A binder at this site had to cover greasy side chains, on the target's strands and a neighboring helix, while also satisfying the asparagines, glutamines and lysines around them. Burying hydrocarbon is generally favorable, but burying a polar group without a partner has a cost. The target was an auto-transporter adhesin head GIN domain-containing protein from Bacteroidota, possibly just one domain of it, and the binder was a helical minibinder of 75 residues.

Target sequence: MKKIILFLLITLNIGFIYGQTDGVSIIINNNKDIIETELNKTITFYIKGLSVSEIDRFKSGLKQIQGIKLHFLTLTNQQLNVANGKIEMTKTYDKKQLITFLGKYNIKEIVINGKPKTVKDFFYKKENGQLITK

Starting binder: MSLPEQIKQKATRMAKNGSDMEAIIKYVQQAFKDNKFSDEEIEEVIDNAAEIIMIEFGMNGEEVKKAFLDFAKSQ

A model of the two together, with the target as the first chain:
């Protein structure tokens, strides 16, 4: 029994204990899915917890945010309420509008590389214990 | 329905019905043992399984893909 369990752990390279979430979450597989240049930032992500009708509204809402271009948002697993998407953000995108929009959908965390961050911690850097809004 | 899609659907049902991560991983590993997949089919099975595991259990998707790929190559 221990040999089988150890073998599975070795083959999976498991780093995290699964946590429960009761809301909508954004998942970014790894840092390579965030591409930042002098002109823009693009993020490839998954979103879990939106129904089919909510996906359409989420799509429409993203398109209304200043400086955001939605490349796609496609349901990849309807039974688990999972969609895959990609957005592009100009350097002057309306960050506050985006954060407010995510809050409308009760999105409390963004999981990157299997590690959760709050929405604010993801979008704002800290310096000397304070968030940098720029 | 393709065999990779059938595996995706069963792994999805297992996750929806509350199966733990180990059970889903064992099912996918058994599918690699029982079948000869093309390189394209291997990638599809792994991508689908890693997505389910990343989303439902909070695992790192690239690490899960690598682990499945290493297993599939050993078959």
């Amino acid at each position: 029994m221990k040999k089988i369990i150890l073998f599975l752990l070795i083959t999976l390279n498991i780093g995290f204990i699964y946590g429960q979430t009761d809301g909508v979450s954004i998942i970014i597989n790894n840092n390579k899915d965030i591409i930042e240049t002098e002109l823009n930032k693009t993020i490839t992500f998954y979103i879990k917890g939106l129904s089919v009708s909510e996906i359409d509204r989420f799509k429409s809402g993203l398109k209304q945010i200043q400086g955001i271009k939605l490349h796609f948002l496609t349901l990849t697993n309807q039974q688990l309420n999972v969609a895959n998407g990609k957005i592009e953000m100009t350097k002057t995108y309306d960050k506050k509008q985006l954060i407010t929009f995510l809050g409308k959908y009760n999105i409390k965390e963004i999981v990157i590389n299997g590690k959760p961050k709050t929405v604010k911690d993801f979008f704002y850097k800290k310096e000397n214990g304070q968030l940098i809004t720029k | 329905m393709s065999l990779p899609e059938q595996i995706k659907q069963k792994a999805t049902r297992m996750a929806k019905n509350g199966s733990d991560m180990e059970a889903i991983i064992k099912y996918v590993q058994q599918a690699f043992k029982d079948n000869k997949f093309s390189d394209e089919e291997i990638e599809e099975v792994i991508d689908n399984a890693a997505e389910i595991i990343m989303i439902e259990f909070g695992m790192n998707g690239e690490e899960v893909k690598k682990a499945f790929l290493d297993f599939a190559k050993s078959q």

All structures and outcomes here came from computation, and none was measured at the bench. Each variant was built on, and compared with, the best design so far, which I call the template. The residues being replaced were always the binder's.

The first variant had tyrosine in place of Lys8 and serine in place of Lys65. Lys8, on helix 1, hydrogen-bonded to the backbone of the target's Thr76, while Lys65, on helix 4, had no lasting contact. This variant underperformed the starting template in silico and could not be placed reliably on the target. A rigid ring may have been a poor substitute for a flexible hydrogen-bond donor, although the serine could also have contributed.

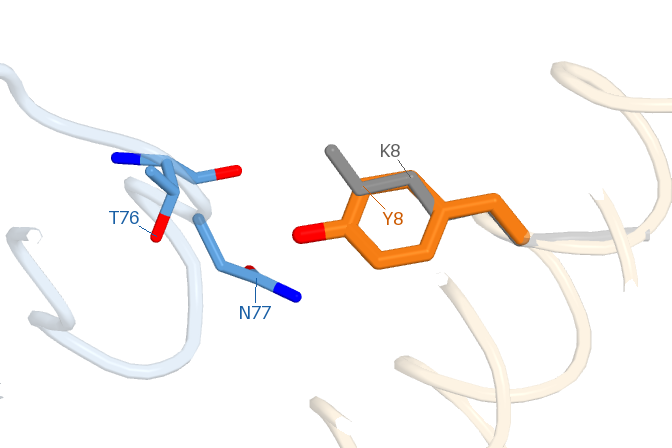
Tyrosine in place of Lys8 near target Thr76 and Asn77, with the old side chain gray, the new one orange and target residues blue. These views use one predicted model apiece and draw its polar contacts as dashes; only those that persist from model to model count as bonds in the text.

Next came serine in place of Asp20, a loop residue with no regular partner on the target. The result was level with the template, which was kept. Serine made no contact either, so this charge seemed to matter little.

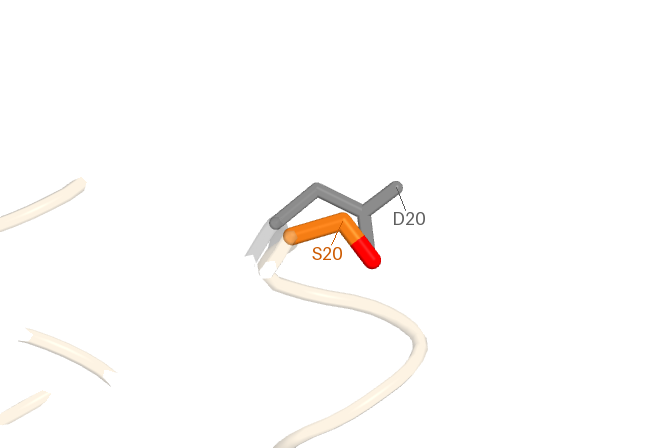
Serine in place of Asp20, with no target residue near enough to show.

Another variant combined serine in place of Thr12 with aspartate in place of Glu62. On helix 1, Thr12 hydrogen-bonded to target Asn77 and lay against Gln79 and Leu80. On helix 4, Glu62 touched target Asn30 and bonded through its backbone to Asn29. The pair outperformed the template by a wide margin in silico and was carried forward.

Ser12 kept the threonine's contacts, while Asp62 hydrogen-bonded to target Asn30 and formed a salt bridge with Lys32. The binder also shifted, bringing its Ala15 against target Leu80 and adding a backbone hydrogen bond between its Gln9 and target Gln79. The shorter acid may have presented its charge better, or the smaller serine may have let helix 1 settle, but neither was tested alone.

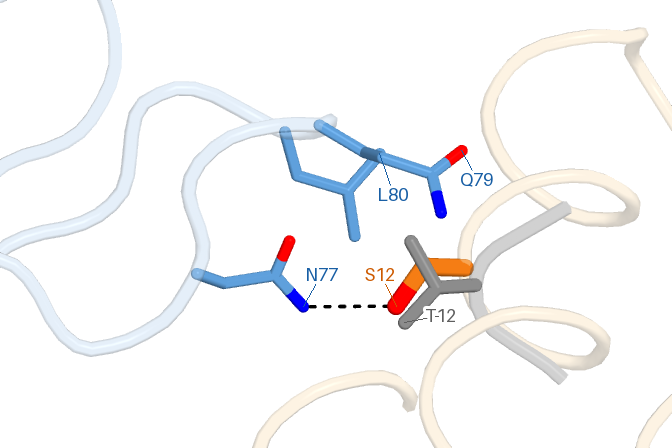
Serine in place of Thr12, beside target Asn77, Gln79 and Leu80.

Tyrosine was then tried in place of Glu56, a helix 3 residue that paired with target Lys48 and rested on Leu80. In silico it underperformed, and was dropped. The ring still reached Leu80, but the salt bridge was gone and the binder moved, picking up contacts with target Ile4, Leu8 and Asn77 while its Ala15 left Leu80. Possibly the ring was too bulky for this spot.

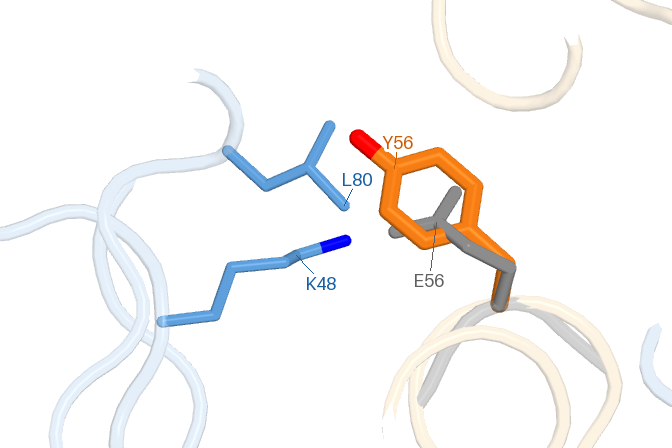
Tyrosine in place of Glu56, with target Lys48 and Leu80.

Alanine in place of Ile25 altered a helix 2 position that had no persistent contact with the target. The variant underperformed badly in silico, with no dependable binding mode. Interface contacts did not explain this; the isoleucine may have been supporting the binder's own helical bundle.

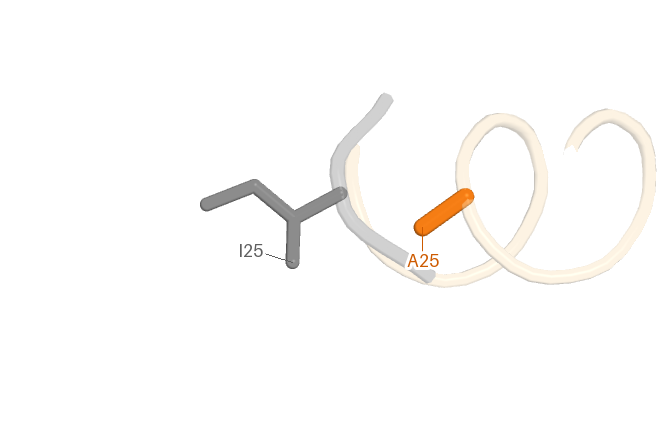
Alanine in place of Ile25, with no target residue in drawing range.

The following variant had valine in place of Glu56, tyrosine in place of Phe57, valine in place of Met59 and glutamate in place of Asp70. Of the old residues, only Glu56 engaged the template's target consistently, through Lys48 and Leu80. The set outperformed in silico and became the template.

In a shifted pose, Val56 lay against target Leu80, Tyr57 grazed Gly15 and Phe16, and Val59 brushed Gly15. Glu70 found no partner, and the binder's Ala15 lost its contact with Leu80. Compact hydrophobic side chains may have suited the end of helix 3 and the loop after it, though no single replacement could be credited. The salt bridge to Lys48 was evidently dispensable in this setting.

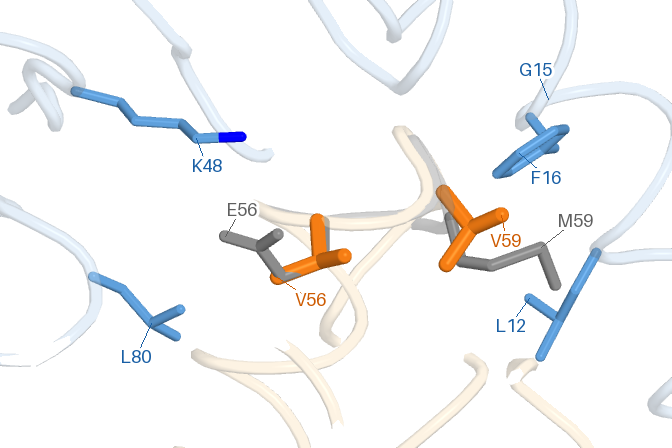
Valines in place of Glu56 and Met59, with target Leu12, Gly15, Phe16, Lys48 and Leu80.

Aspartate in place of Glu22 shortened a helix 2 side chain that had no stable hold on the target. Performance was essentially unchanged, and so the template stayed. The new acid kept the charge and likewise found no partner.

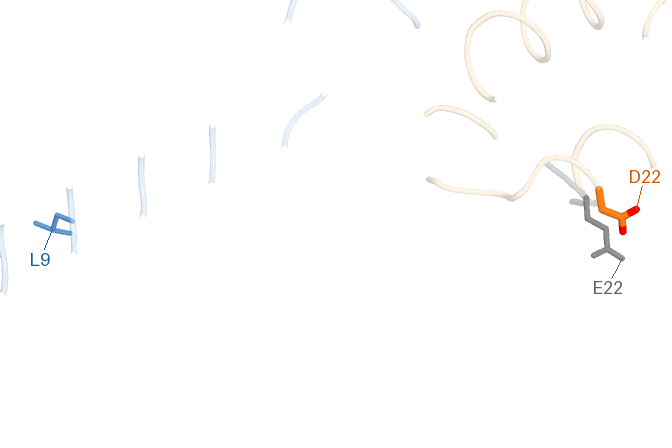
Aspartate in place of Glu22, near target Leu9.

In the loop before helix 4, arginine went in place of Asn60, which hydrogen-bonded to target Asn113. This underperformed the template in silico. Arginine only skimmed target Asn29, Asn30 and Asn113, and a new backbone hydrogen bond between binder Ile55 and target Lys48 did not compensate. A long, charged side chain probably fitted poorly among these small amides.

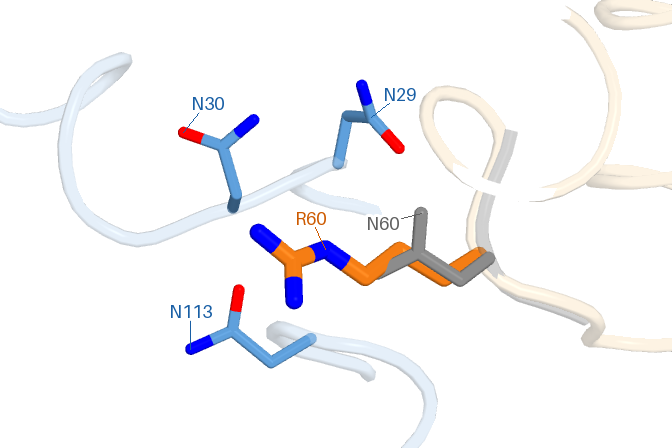
Arginine in place of Asn60, among target Asn29, Asn30 and Asn113.

The same loop then received asparagine in place of Gly58, which had only fleeting contact with target Gly15 and Gly114. The replacement outperformed the template in silico and was retained. Asn58 nestled against target Tyr18 and Val111, apparently filling space that glycine had left empty. Asparagine also tolerates many of the turn conformations that glycine adopts, which may have helped.

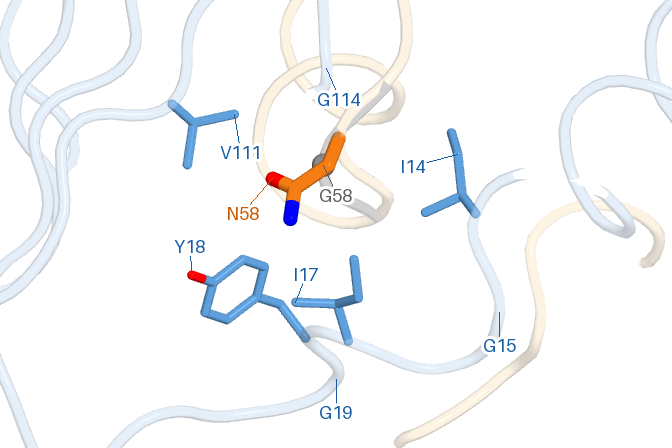
Asparagine in place of Gly58, with target residues including Gly15, Tyr18, Val111 and Gly114.

Glycine in place of Val56 was paired with glutamine in place of Asp62. Val56 had covered part of target Leu80, and Asp62 had hydrogen-bonded to Asn29 and Asn30 while pairing with Lys32. Here the variant underperformed heavily in silico.

Gly56 left Leu80 and scarcely reached Lys48. Gln62 still bonded to both asparagines but could not form the salt bridge. The binder moved, restoring its Ala15 contact with Leu80 to no avail. Lost packing, a glycine-weakened helix and the missing charge were all plausible causes.

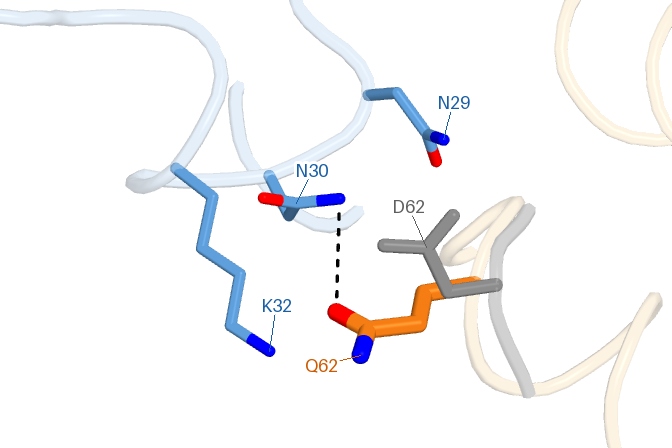
Glutamine in place of Asp62, facing target Asn29, Asn30 and Lys32.

One variant brought together asparagine in place of Met21, phenylalanine in place of Met54, glutamine in place of Ile55 and lysine in place of Val56. Met21, on helix 2, touched target Thr11. On helix 3, Met54 lay over target Ile27, Asn29 and Tyr46, Ile55 over Ile27, Tyr46, Lys48 and Val82, and Val56 against Leu80. It underperformed severely in silico, and no trustworthy arrangement of the complex emerged. Polar groups on a greasy face, with a new positive charge near target Lys48, were likely unfavorable, though the individual effects could not be separated.

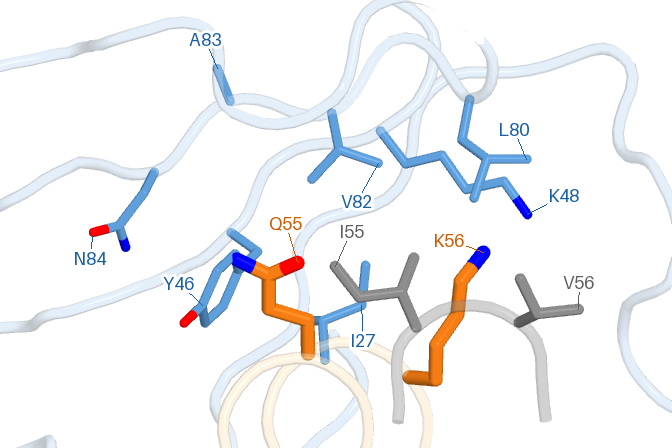
Lysine in place of Val56 and glutamine in place of Ile55, near target Ile27, Tyr46, Lys48, Leu80 and Val82.

Valine in place of Ile55 then trimmed the side chain lying on target Ile27, Tyr46, Lys48 and Val82. In silico this outperformed the template and took over that role. Val55 kept all those contacts and added a backbone hydrogen bond with Lys48. Removing one carbon may have let the helix sit more snugly while preserving its hydrophobic face.

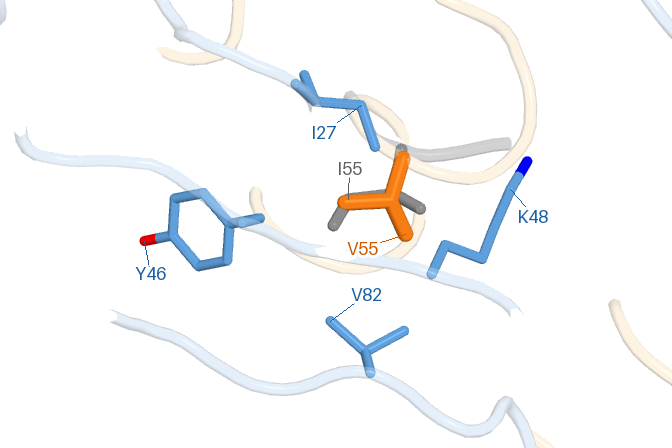
Valine in place of Ile55, against target Ile27, Tyr46, Lys48 and Val82.

Arginine in place of Lys26 came with proline in place of Asn60. Lys26, on helix 2, had no regular contact, whereas Asn60 still hydrogen-bonded to target Asn113. The variant ran about even with the template and was not adopted. Arg26 just reached target Ile5, Pro60 sat against Asn113 and Gly114, and binder Asp62 gained a backbone bond to Asn29. Compact packing may have made up for the lost hydrogen bond.

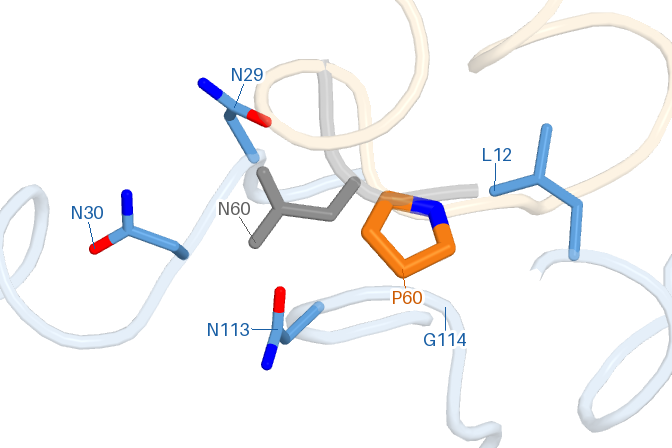
Proline in place of Asn60, with target Leu12, Asn29, Asn30, Asn113 and Gly114.

A further variant had glutamine in place of Ile25, glutamate in place of Gln29, arginine in place of Tyr57 and arginine in place of Asp62. The binder's Ile25 and Gln29 had grazed target Ile5, Tyr57 had grazed Phe16, and Asp62 had held Asn29, Asn30 and Lys32. This combination greatly underperformed in silico, leaving the binder's position uncertain. Reversing the charge opposite Lys32 and making position 25 polar were both reasonable suspects, but neither was isolated.

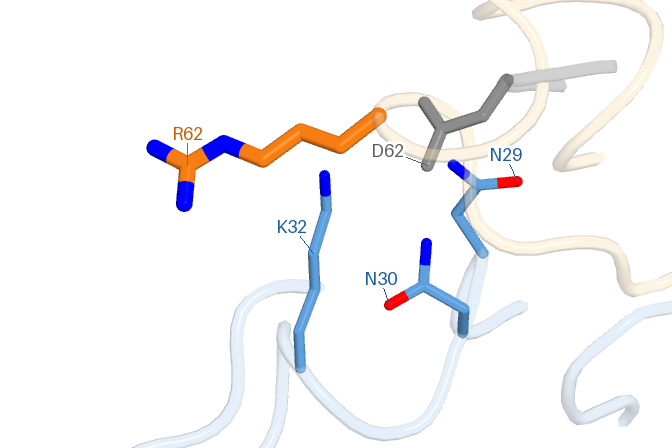
Arginine in place of Asp62, near target Asn29, Asn30 and Lys32.

Aspartate was also put in place of Glu40, on a stretch of helix 3 away from the target. It made no appreciable difference, and the template stood. Both acids stayed clear of the interface.

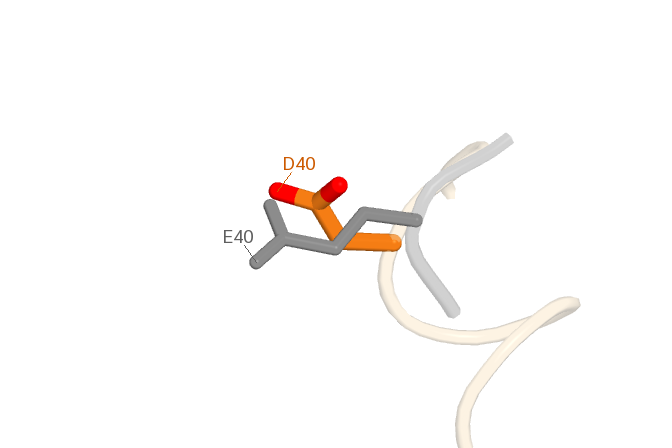
Aspartate in place of Glu40, with no target residue close enough to draw.

Phenylalanine in place of Tyr57 removed the hydroxyl from a ring that lightly touched target Phe16. The variant roughly matched the template and was set aside. Phe57 brushed target Tyr18 instead, suggesting that the hydroxyl contributed little.

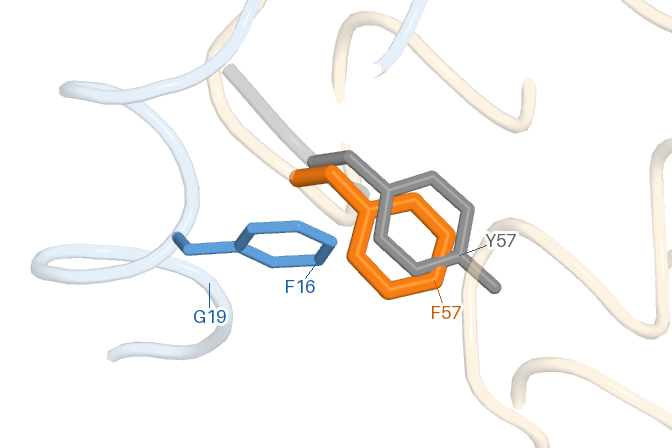
Phenylalanine in place of Tyr57, near target Phe16 and Gly19.

The best design overall was the template that introduced Val55, which also carried Ser12, Val56, Tyr57, Asn58, Val59, Asp62 and Glu70. It far outperformed the starting binder in silico, with a confidently predicted interface.

Final binder: MSLPEQIKQKASRMAKNGSDMEAIIKYVQQAFKDNKFSDEEIEEVIDNAAEIIMVVYNVNGDEVKKAFLEFAKSQ

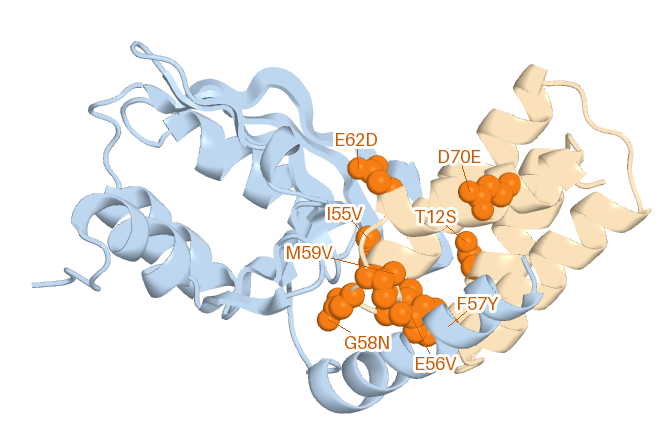
The whole final complex, with the target pale blue, the binder pale orange and side chains that differ from the start as orange spheres.

The predictions favored a compact hydrophobic face on helix 3, with Met54 and Val55 covering the target patch around Ile27, Tyr46 and Val82, Ile52 on target Leu80, and Glu51 bonding to target Thr76. Helix 1 supplied polar partners, with Lys8, Gln9 and Ser12 meeting target Thr76, Gln79 and Asn77 respectively. In the loop, modest side chains were preferred: Asn58 against target Val111, Val59 against Leu12, and asparagine or perhaps proline at position 60 beside Asn113. Position 62 appeared best served by a short acid facing target Asn29, Asn30 and Lys32.

The predictions argued against tyrosine at binder position 56, arginine at 60 and shrinking Ile25 to alanine. Less certainly, since those replacements came in groups, they discouraged a ring at position 8, glycine at 56, polar residues on the hydrophobic face of helix 3, and removing or reversing the negative charge at 62.